The target is a putative phosphoglycolate phosphatase from Pseudomonadota bacteria.

Target sequence: MPKGVLFDLDGTLLDSAPDFVASLDNLLTKHNRPKLDPEIIRSHVSDGSWKLTSLAFNIDISDEKCSALREELLEEYESNLLKHGGAFDGIEEMLALLEKDDIPYGIVTNKPLRFAEPILINEPVFQNCKTLICPDHLDAIKPNPEGILRGCKDLGIHPTECVYVGDHAKDIEAGINAGTQVVGCYFGYSLQADDSGEHILGANHPDELYELIKKL

Starting minibinder: MSLYEAARRFRDENPSPYADRLLRLAEAYEREGDPVLLRAILRLAKRYARYREKGLNHNAEEDF

Predicted starting complex, target first:
């Protein structure tokens, strides 16, 4: 049984895709452009805001108008935090089981503090989170292990006593580089069983996470 | 002073990836005059000023 857990946010604890869809829909409407199929938007969530903007407006990422429209998208997203998204079903129960076992948890995310902090403040499911590590706090983001190492320090544990949980190949790499155990989230946005070239221990549904974490 | 000249002076006094991006947007705005570029410059400048005031790392430009 681990002494602490660190989680990615988007695609792990938080289903943020509906808020990205709403944000891009609003932006496209403001610019008199047709909306994209939500499935297309969801399939590119892990590719990021630059790719989403480039795709939606059919402009090259190197075009400064792409940069400018991306700033509008980020503003839309800031206005839409938790309007349609929220914790994945099963996450609240999983975190309650960790709390019952006195296993502290934190969040290590590549999501900027300006988005992550309001989410933590306004989502009661995360009320017992012990630390939030965002790019704003770091010299290097995942797959660099810096954030995970800092999160372990904040929890008062060694990396070998920690499980890192995420939905992206860079999460798995960051956890391995930090010396933690790792658990993948296949229910998220990016990680697929064949992406790593290995069988990564992982959950297909959030309600599987507690038992997987508990065994490590 | 043009928006480009202001952005260049700011970048020279405050080198950072944000300042470089402000300058590129200002340069594009001077060329094209598109209001979308002007609005982005203002948004980015305000966000950068907030980050400096709070002592936060400007790497917060990474993805949502």
């Amino acid at each position: 049984m681990p002494k602490g857990v660190l989680f990615d946010l988007d695609g792990t604890l938080l289903d943020s895709a509906p808020d990205f869809v709403a944000s891009l829909d609003n932006l496209l409407t403001k610019h008199n452009r047709p909306k994209l199929d939500p499935e297309i938007i969801r399939s590119h969530v892990s590719d990021g805001s630059w790719k989403l903007t480039s795709l939606a407006f059919n402009i090259d990422i190197s075009d400064e108008k792409c940069s400018a429209l991306r700033e509008e998208l980020l503003e839309e997203y800031e206005s839409n935090l938790l309007k349609h998204g929220g914790a994945f079903d099963g996450i609240e129960e999983m975190l309650a089981l960790l709390e019952k076992d006195d296993i502290p948890y934190g969040i290590v995310t590549n999501k900027p503090l300006r988005f992550a902090e309001p989410i933590l403040i306004n989502e009661p499911v995360f009320q017992n989170c012990k630390t939030l590590i965002c790019p704003d706090h770091l010299d290097a983001i995942k797959p660099n292990p810096e954030g995970i190492l800092r999160g372990c320090k904040d929890l008062g544990i060694h990396p070998t006593e920690c499980v890192y949980v995420g939905d992206h190949a860079k999460d798995i790499e960051a956890g391995i580089n930090a010396g933690t155990q790792v658990v993948g989230c296949y229910f998220g946005y990016s990680l697929q069983a064949d992406d790593s070239g290995e069988h990564i221990l992982g959950a297909n549904h959030p309600d599987e996470l507690y038992e997987l974490i508990k065994k490590l | 002073m043009s928006l480009y000249e202001a952005a260049r002076r700011f970048r020279d006094e405050n080198p950072s990836p944000y300042a470089d991006r402000l300058l590129r947007l200002a340069e594009a705005y001077e060329r094209e005059g598109d209001p979308v570029l002007l609005r982005a410059i203002l948004r980015l400048a305000k966000r950068y000023a907030r980050y400096r005031e709070k002592g936060l790392n400007h790497n917060a430009e990474e993805d949502f």

All structures and binding effects here were computed, not measured, and may be mistaken.

## Trial 1: L44A

The edit L44A ranked worse than the starting design, which remained the incumbent. L44, in the binder's third helix, had only grazed target E71. The alanine variant could not be placed on the target with confidence, so its contacts were unknown. Such light contact hardly explained the loss, though the leucine may also have supported the binder's own fold.

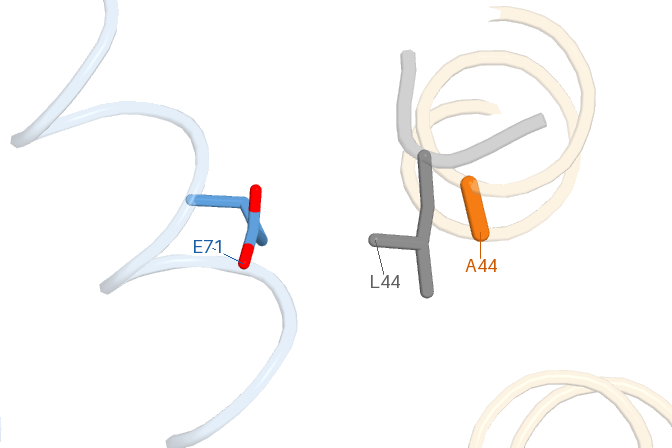
L44A beside target E71, with the old side chain in gray, the new one in orange and target residues in blue. Each close-up shows one of several predicted models, with close polar atoms joined by dashes; the description keeps to bonds found in a majority of the models.

## Trial 2: R43H

With R43H, predicted affinity was essentially unchanged, and the incumbent stayed. The arginine, also in the third helix, had lain against target E71, E72 and E75 and formed a salt bridge with E75. Histidine touched only E75, without the bridge, while binder E61 gained a hydrogen bond to target W50. Either the bridge was worth little or the new bond offset its loss.

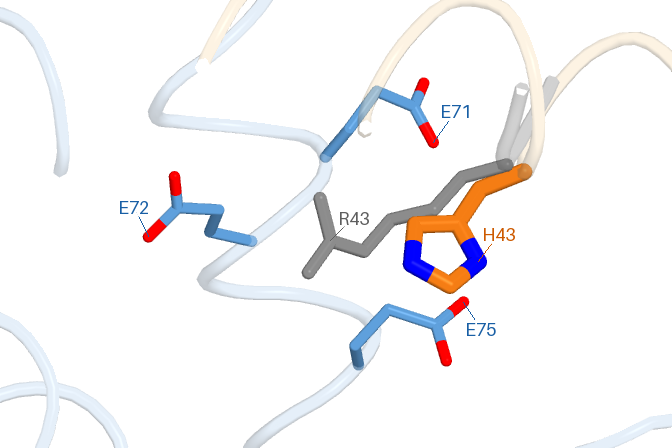
R43H with target E71, E72 and E75.

## Trial 3: R24N, R43N and N57Y

Together, R24N, R43N and N57Y weakened the modelled interaction and were dropped. Binder R24, in the second helix, had formed a salt bridge with target E64, as R43 had with target E75. In the binder's tail, N57 had hydrogen-bonded to the backbone of target D136 and L138. No reliable pose emerged for the variant, and the loss could not be assigned to any single edit.

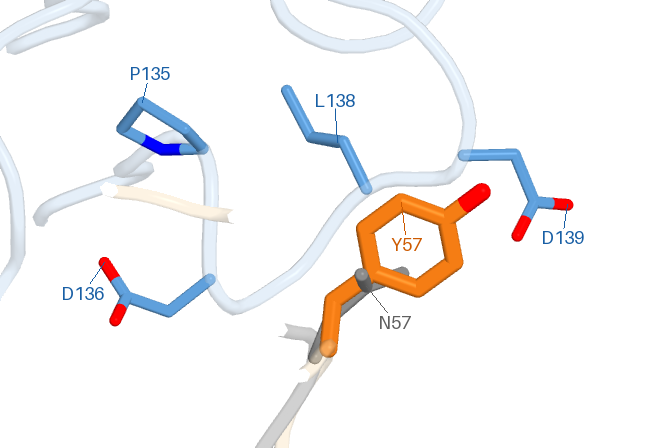
N57Y with target P135, D136, L138 and D139.

## Trial 4: R43L

R43L was predicted to bind far more tightly and became the incumbent. Leucine gave up the salt bridge to target E75 but, unlike histidine, still rested against E71, E72 and E75. Binder R39 also gained packing against target E72. Glutamate has a nonpolar stem beneath its charged tip, and leucine probably covered those stems while paying less than a long, flexible arginine to shed water and settle into place.

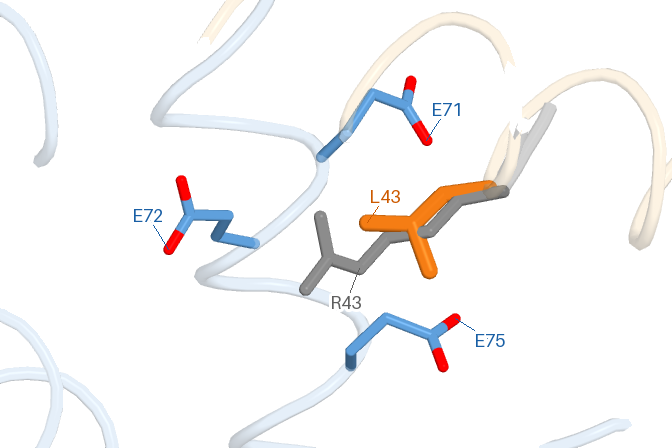
R43L with target E71, E72 and E75.

## Trial 5: V36K

Predicted affinity fell sharply with V36K, and the edit was discarded. The valine, near the start of the third helix, had nestled against target A68 and L69. The lysine variant had no dependable pose. A long, charged side chain plausibly suited this small nonpolar patch poorly, and target K65 nearby may have repelled it.

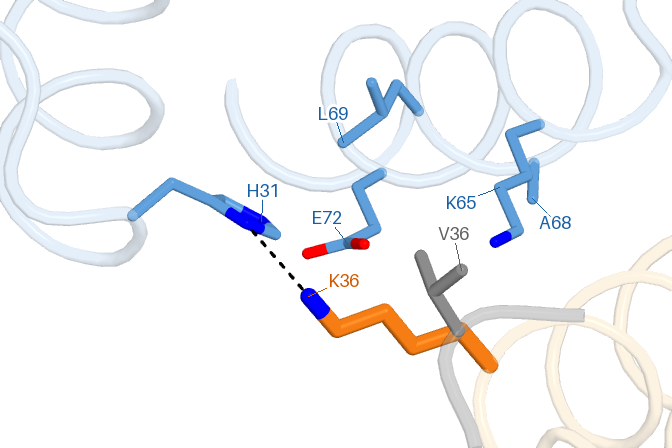
V36K with target H31, K65, A68, L69 and E72.

## Trial 6: P17E, L22I and D63N

The combination of P17E, L22I and D63N ranked better, and all three edits were carried forward. Positions 17 and 22, in the second helix, had no lasting contact with the target before or after. In the tail, D63 had sat against target G48 and S49 and hydrogen-bonded to S49, whereas N63 only brushed target R70 and I141.

Other contacts shifted too. Binder L25, L44 and A60 gained packing against target E64, E71 and P135, respectively. Binder A40 left target E71, E62 lost a backbone hydrogen bond to target R70, and F64 lost its packing against target S49. The tail seemed to have resettled, but no edit could be credited alone.

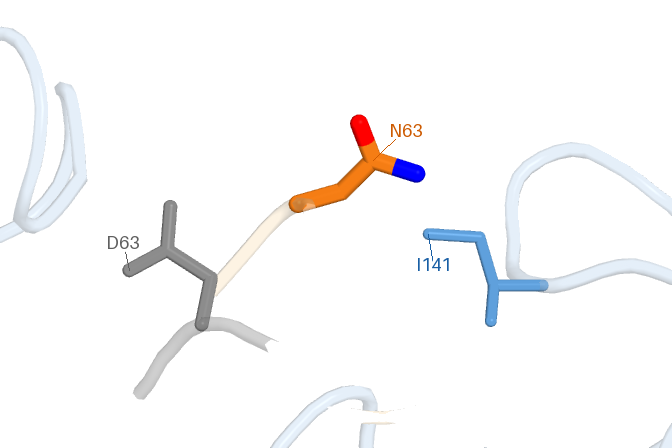
D63N near target I141, with the old binder laid onto the new pose.

## Trial 7: L56V

L56V lowered predicted affinity and was not kept. This tail leucine had leaned on target D136, and valine touched both D136 and H137. Binder A40 regained target E71, and binder E61 was no longer close to that residue's like charge. These changes did not account for the outcome. Valine, which branches next to the backbone, may have favored a less suitable loop shape.

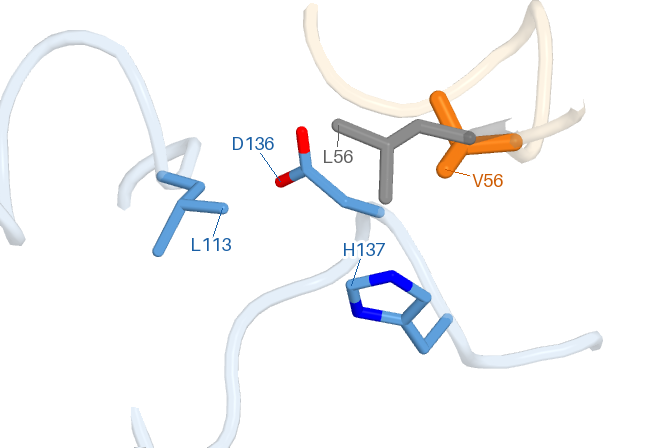
L56V with target L113, D136 and H137.

## Trial 8: F64L

The modelled interaction got weaker with F64L, so the incumbent stood. The binder's terminal phenylalanine had filled a pocket lined by target F20, L74, Y77, K111, P112 and F115. Leucine preserved the backbone hydrogen bonds to target S49 and R70 but no longer reached F20, Y77 or K111. Binder N63 gained packing against target I141, while binder E61 lost its packing against target R114. The aromatic-rich pocket apparently needed the size and flat face of a ring.

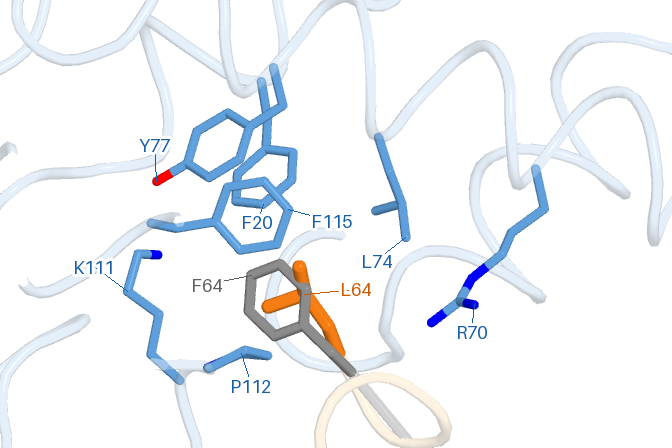
F64L with target F20, R70, L74, Y77, K111, P112 and F115.

## Trial 9: E61I

E61I ranked worse and was set aside. The tail glutamate had lain against target P112 and R114 and formed a salt bridge with R114, despite being near the like charge of target E71. Isoleucine kept the backbone hydrogen bond to target R70 and touched L74, P112 and F115, but lost R114. Among other shifts, binder L56 came away from target D136. The added nonpolar contact seemingly did not repay the lost charge pair.

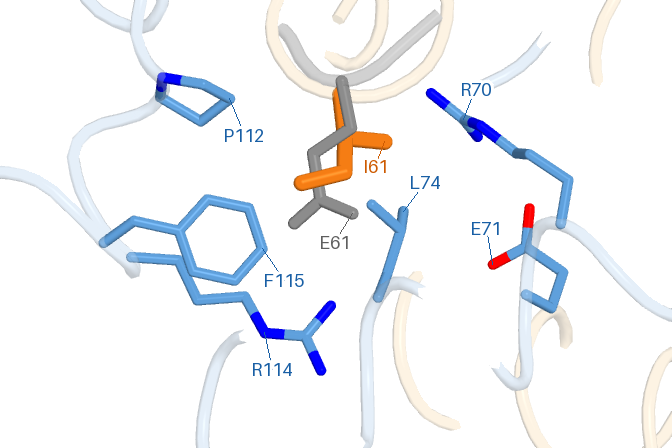
E61I with target R70, E71, L74, P112, R114 and F115.

## Trial 10: E61R

The E61R variant was predicted to bind more weakly, leaving the incumbent in place. Arginine lost both the salt bridge to target R114 and the backbone bond to target R70, and lay against target I141 instead. Binder E62 formed a salt bridge with R70, while binder A60 lost target D136. Repulsion from the target's arginines may have pushed the new side chain away.

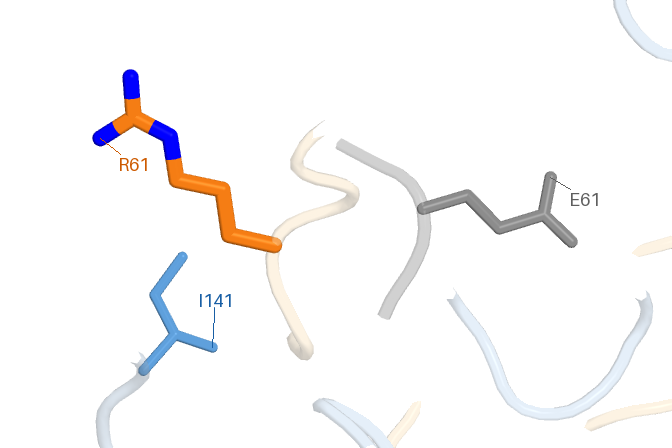
E61R near target I141, with the old binder laid onto the new pose.

## Trial 11: F10L, I41V and L42E

F10L, I41V and L42E together left the ranking about level and were not adopted. Position 10 in the first helix and positions 41 and 42 in the third made no sustained contact with the target in either design. Binder L56 picked up target H137, and binder Y51 lost a hydrogen bond to target D136. The set appeared tolerated, although opposing effects could have cancelled.

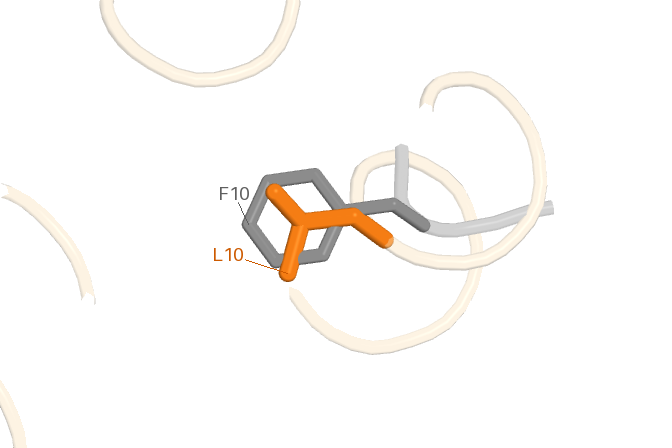
F10L, with no target residue close enough to be drawn.

## Trial 12: L25I

L25I made no appreciable difference to predicted affinity, and leucine was retained. From the second helix, leucine had touched target E64 and A68, whereas isoleucine met S67 on the same target helix. Either nonpolar shape seemed to serve.

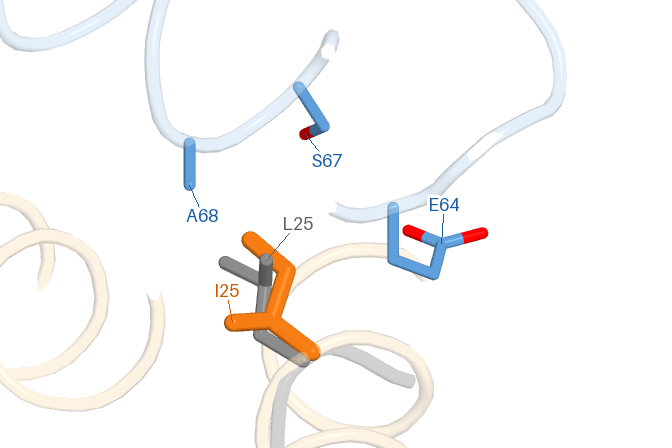
L25I with target E64, S67 and A68.

## Trial 13: R24Q, L25Y and A40Q

With R24Q, L25Y and A40Q, the design ranked far worse, and none was kept. Binder R24 had been paired with target E64, L25 had touched E64 and A68, and A40 had sat against A68. The variant's placement was too uncertain to read. Removing a charge pair while enlarging side chains where the helices met closely could have spoiled the fit, but the effects were not separable.

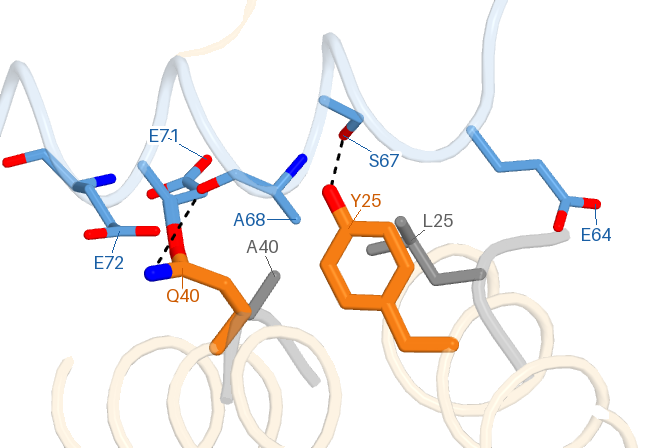
L25Y and A40Q with target E64, S67, A68, E71 and E72.

## Trial 14: E61L

Predicted affinity was lower for E61L, and the glutamate stayed. Leucine kept the backbone bond to target R70 and rested on target P112 and F115, and binder A40 regained target E71. As with isoleucine and arginine, however, the salt bridge to target R114 was gone. That shared loss suggested that the negative charge mattered here.

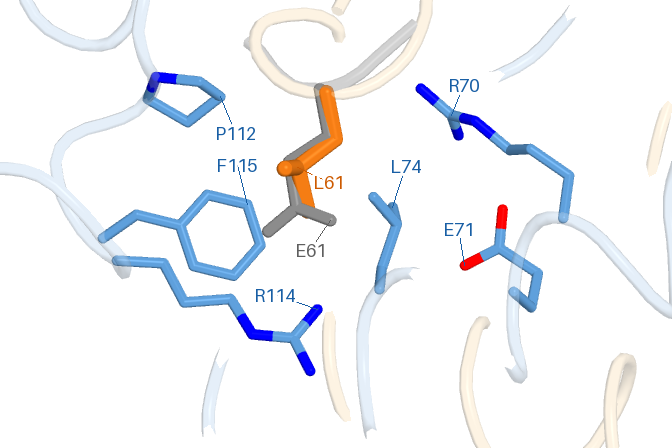
E61L with target R70, E71, L74, P112, R114 and F115.

## Trial 15: Y18L

Y18L strengthened the modelled interaction and gave a new incumbent. Neither residue at this second-helix position engaged the target consistently, and the only interface change was that binder L25 lost contact with target A68. The contacts offered no explanation. Leucine favors helices and may have steadied the binder itself.

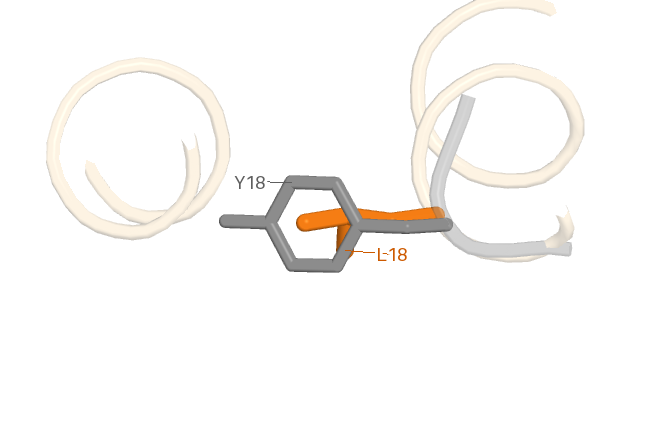
Y18L, with no target residue close enough to be drawn.

## Trial 16: H58V

The H58V variant ranked better and was carried forward. Neither histidine nor valine at this tail position stayed in touch with the target, and binder L43 lost its contact with target E71. The gain was again unexplained by contacts, though valine may have restricted the tail in a useful way.

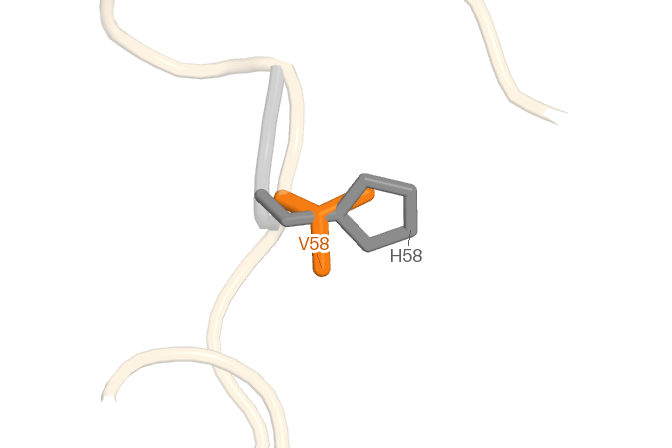
H58V, with no target residue close enough to be drawn.

## The final design

The best design overall carried P17E, Y18L, L22I, R43L, H58V and D63N. It ranked far better than the start, and its interface was predicted with confidence.

Final sequence: MSLYEAARRFRDENPSELADRILRLAEAYEREGDPVLLRAILLLAKRYARYREKGLNVNAEENF

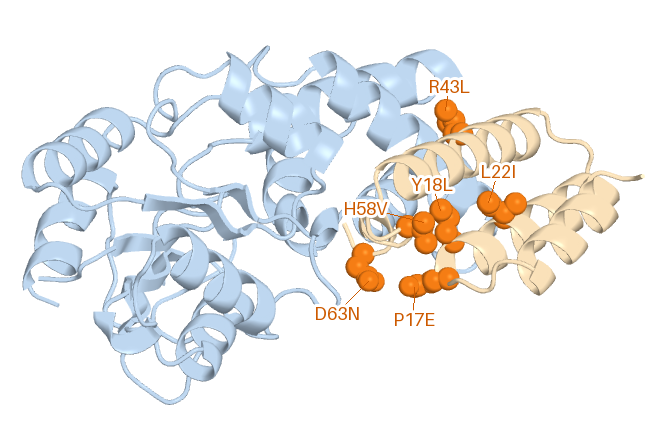
The final complex, with the target in pale blue, the binder in pale orange and the side chains that differ from the start as orange spheres.

## What this target wants

Along the target helix spanning E64 to E75, the predictions favor a nonpolar binder face flanked by complementary charges. Leucine at binder position 43, against target E75, gave the largest predicted gain. Valine at 36 suited target A68 and L69, position 44 preferred leucine to alanine, and 25 accepted leucine or isoleucine. Binder R21 and R47 paired with target E71, R24 with target E64, and D34 with target K65, although none of these pairs was tested alone.

In the binder's tail, the predictions favor an aromatic ring at 64 for the pocket around target F20, Y77 and F115, and a negative charge at 61 for target R114. They also favor leucine at 56, beside N57 and its hydrogen bonds to the target backbone at D136 and L138. Away from the interface, leucine at 18 and valine at 58 helped for uncertain reasons.

The predictions argue against lysine at 36, nonpolar or positive residues at 61, and smaller side chains at 44, 56 or 64. Added bulk at 25 and 40 is also suspect, though it was tried only alongside the loss of R24.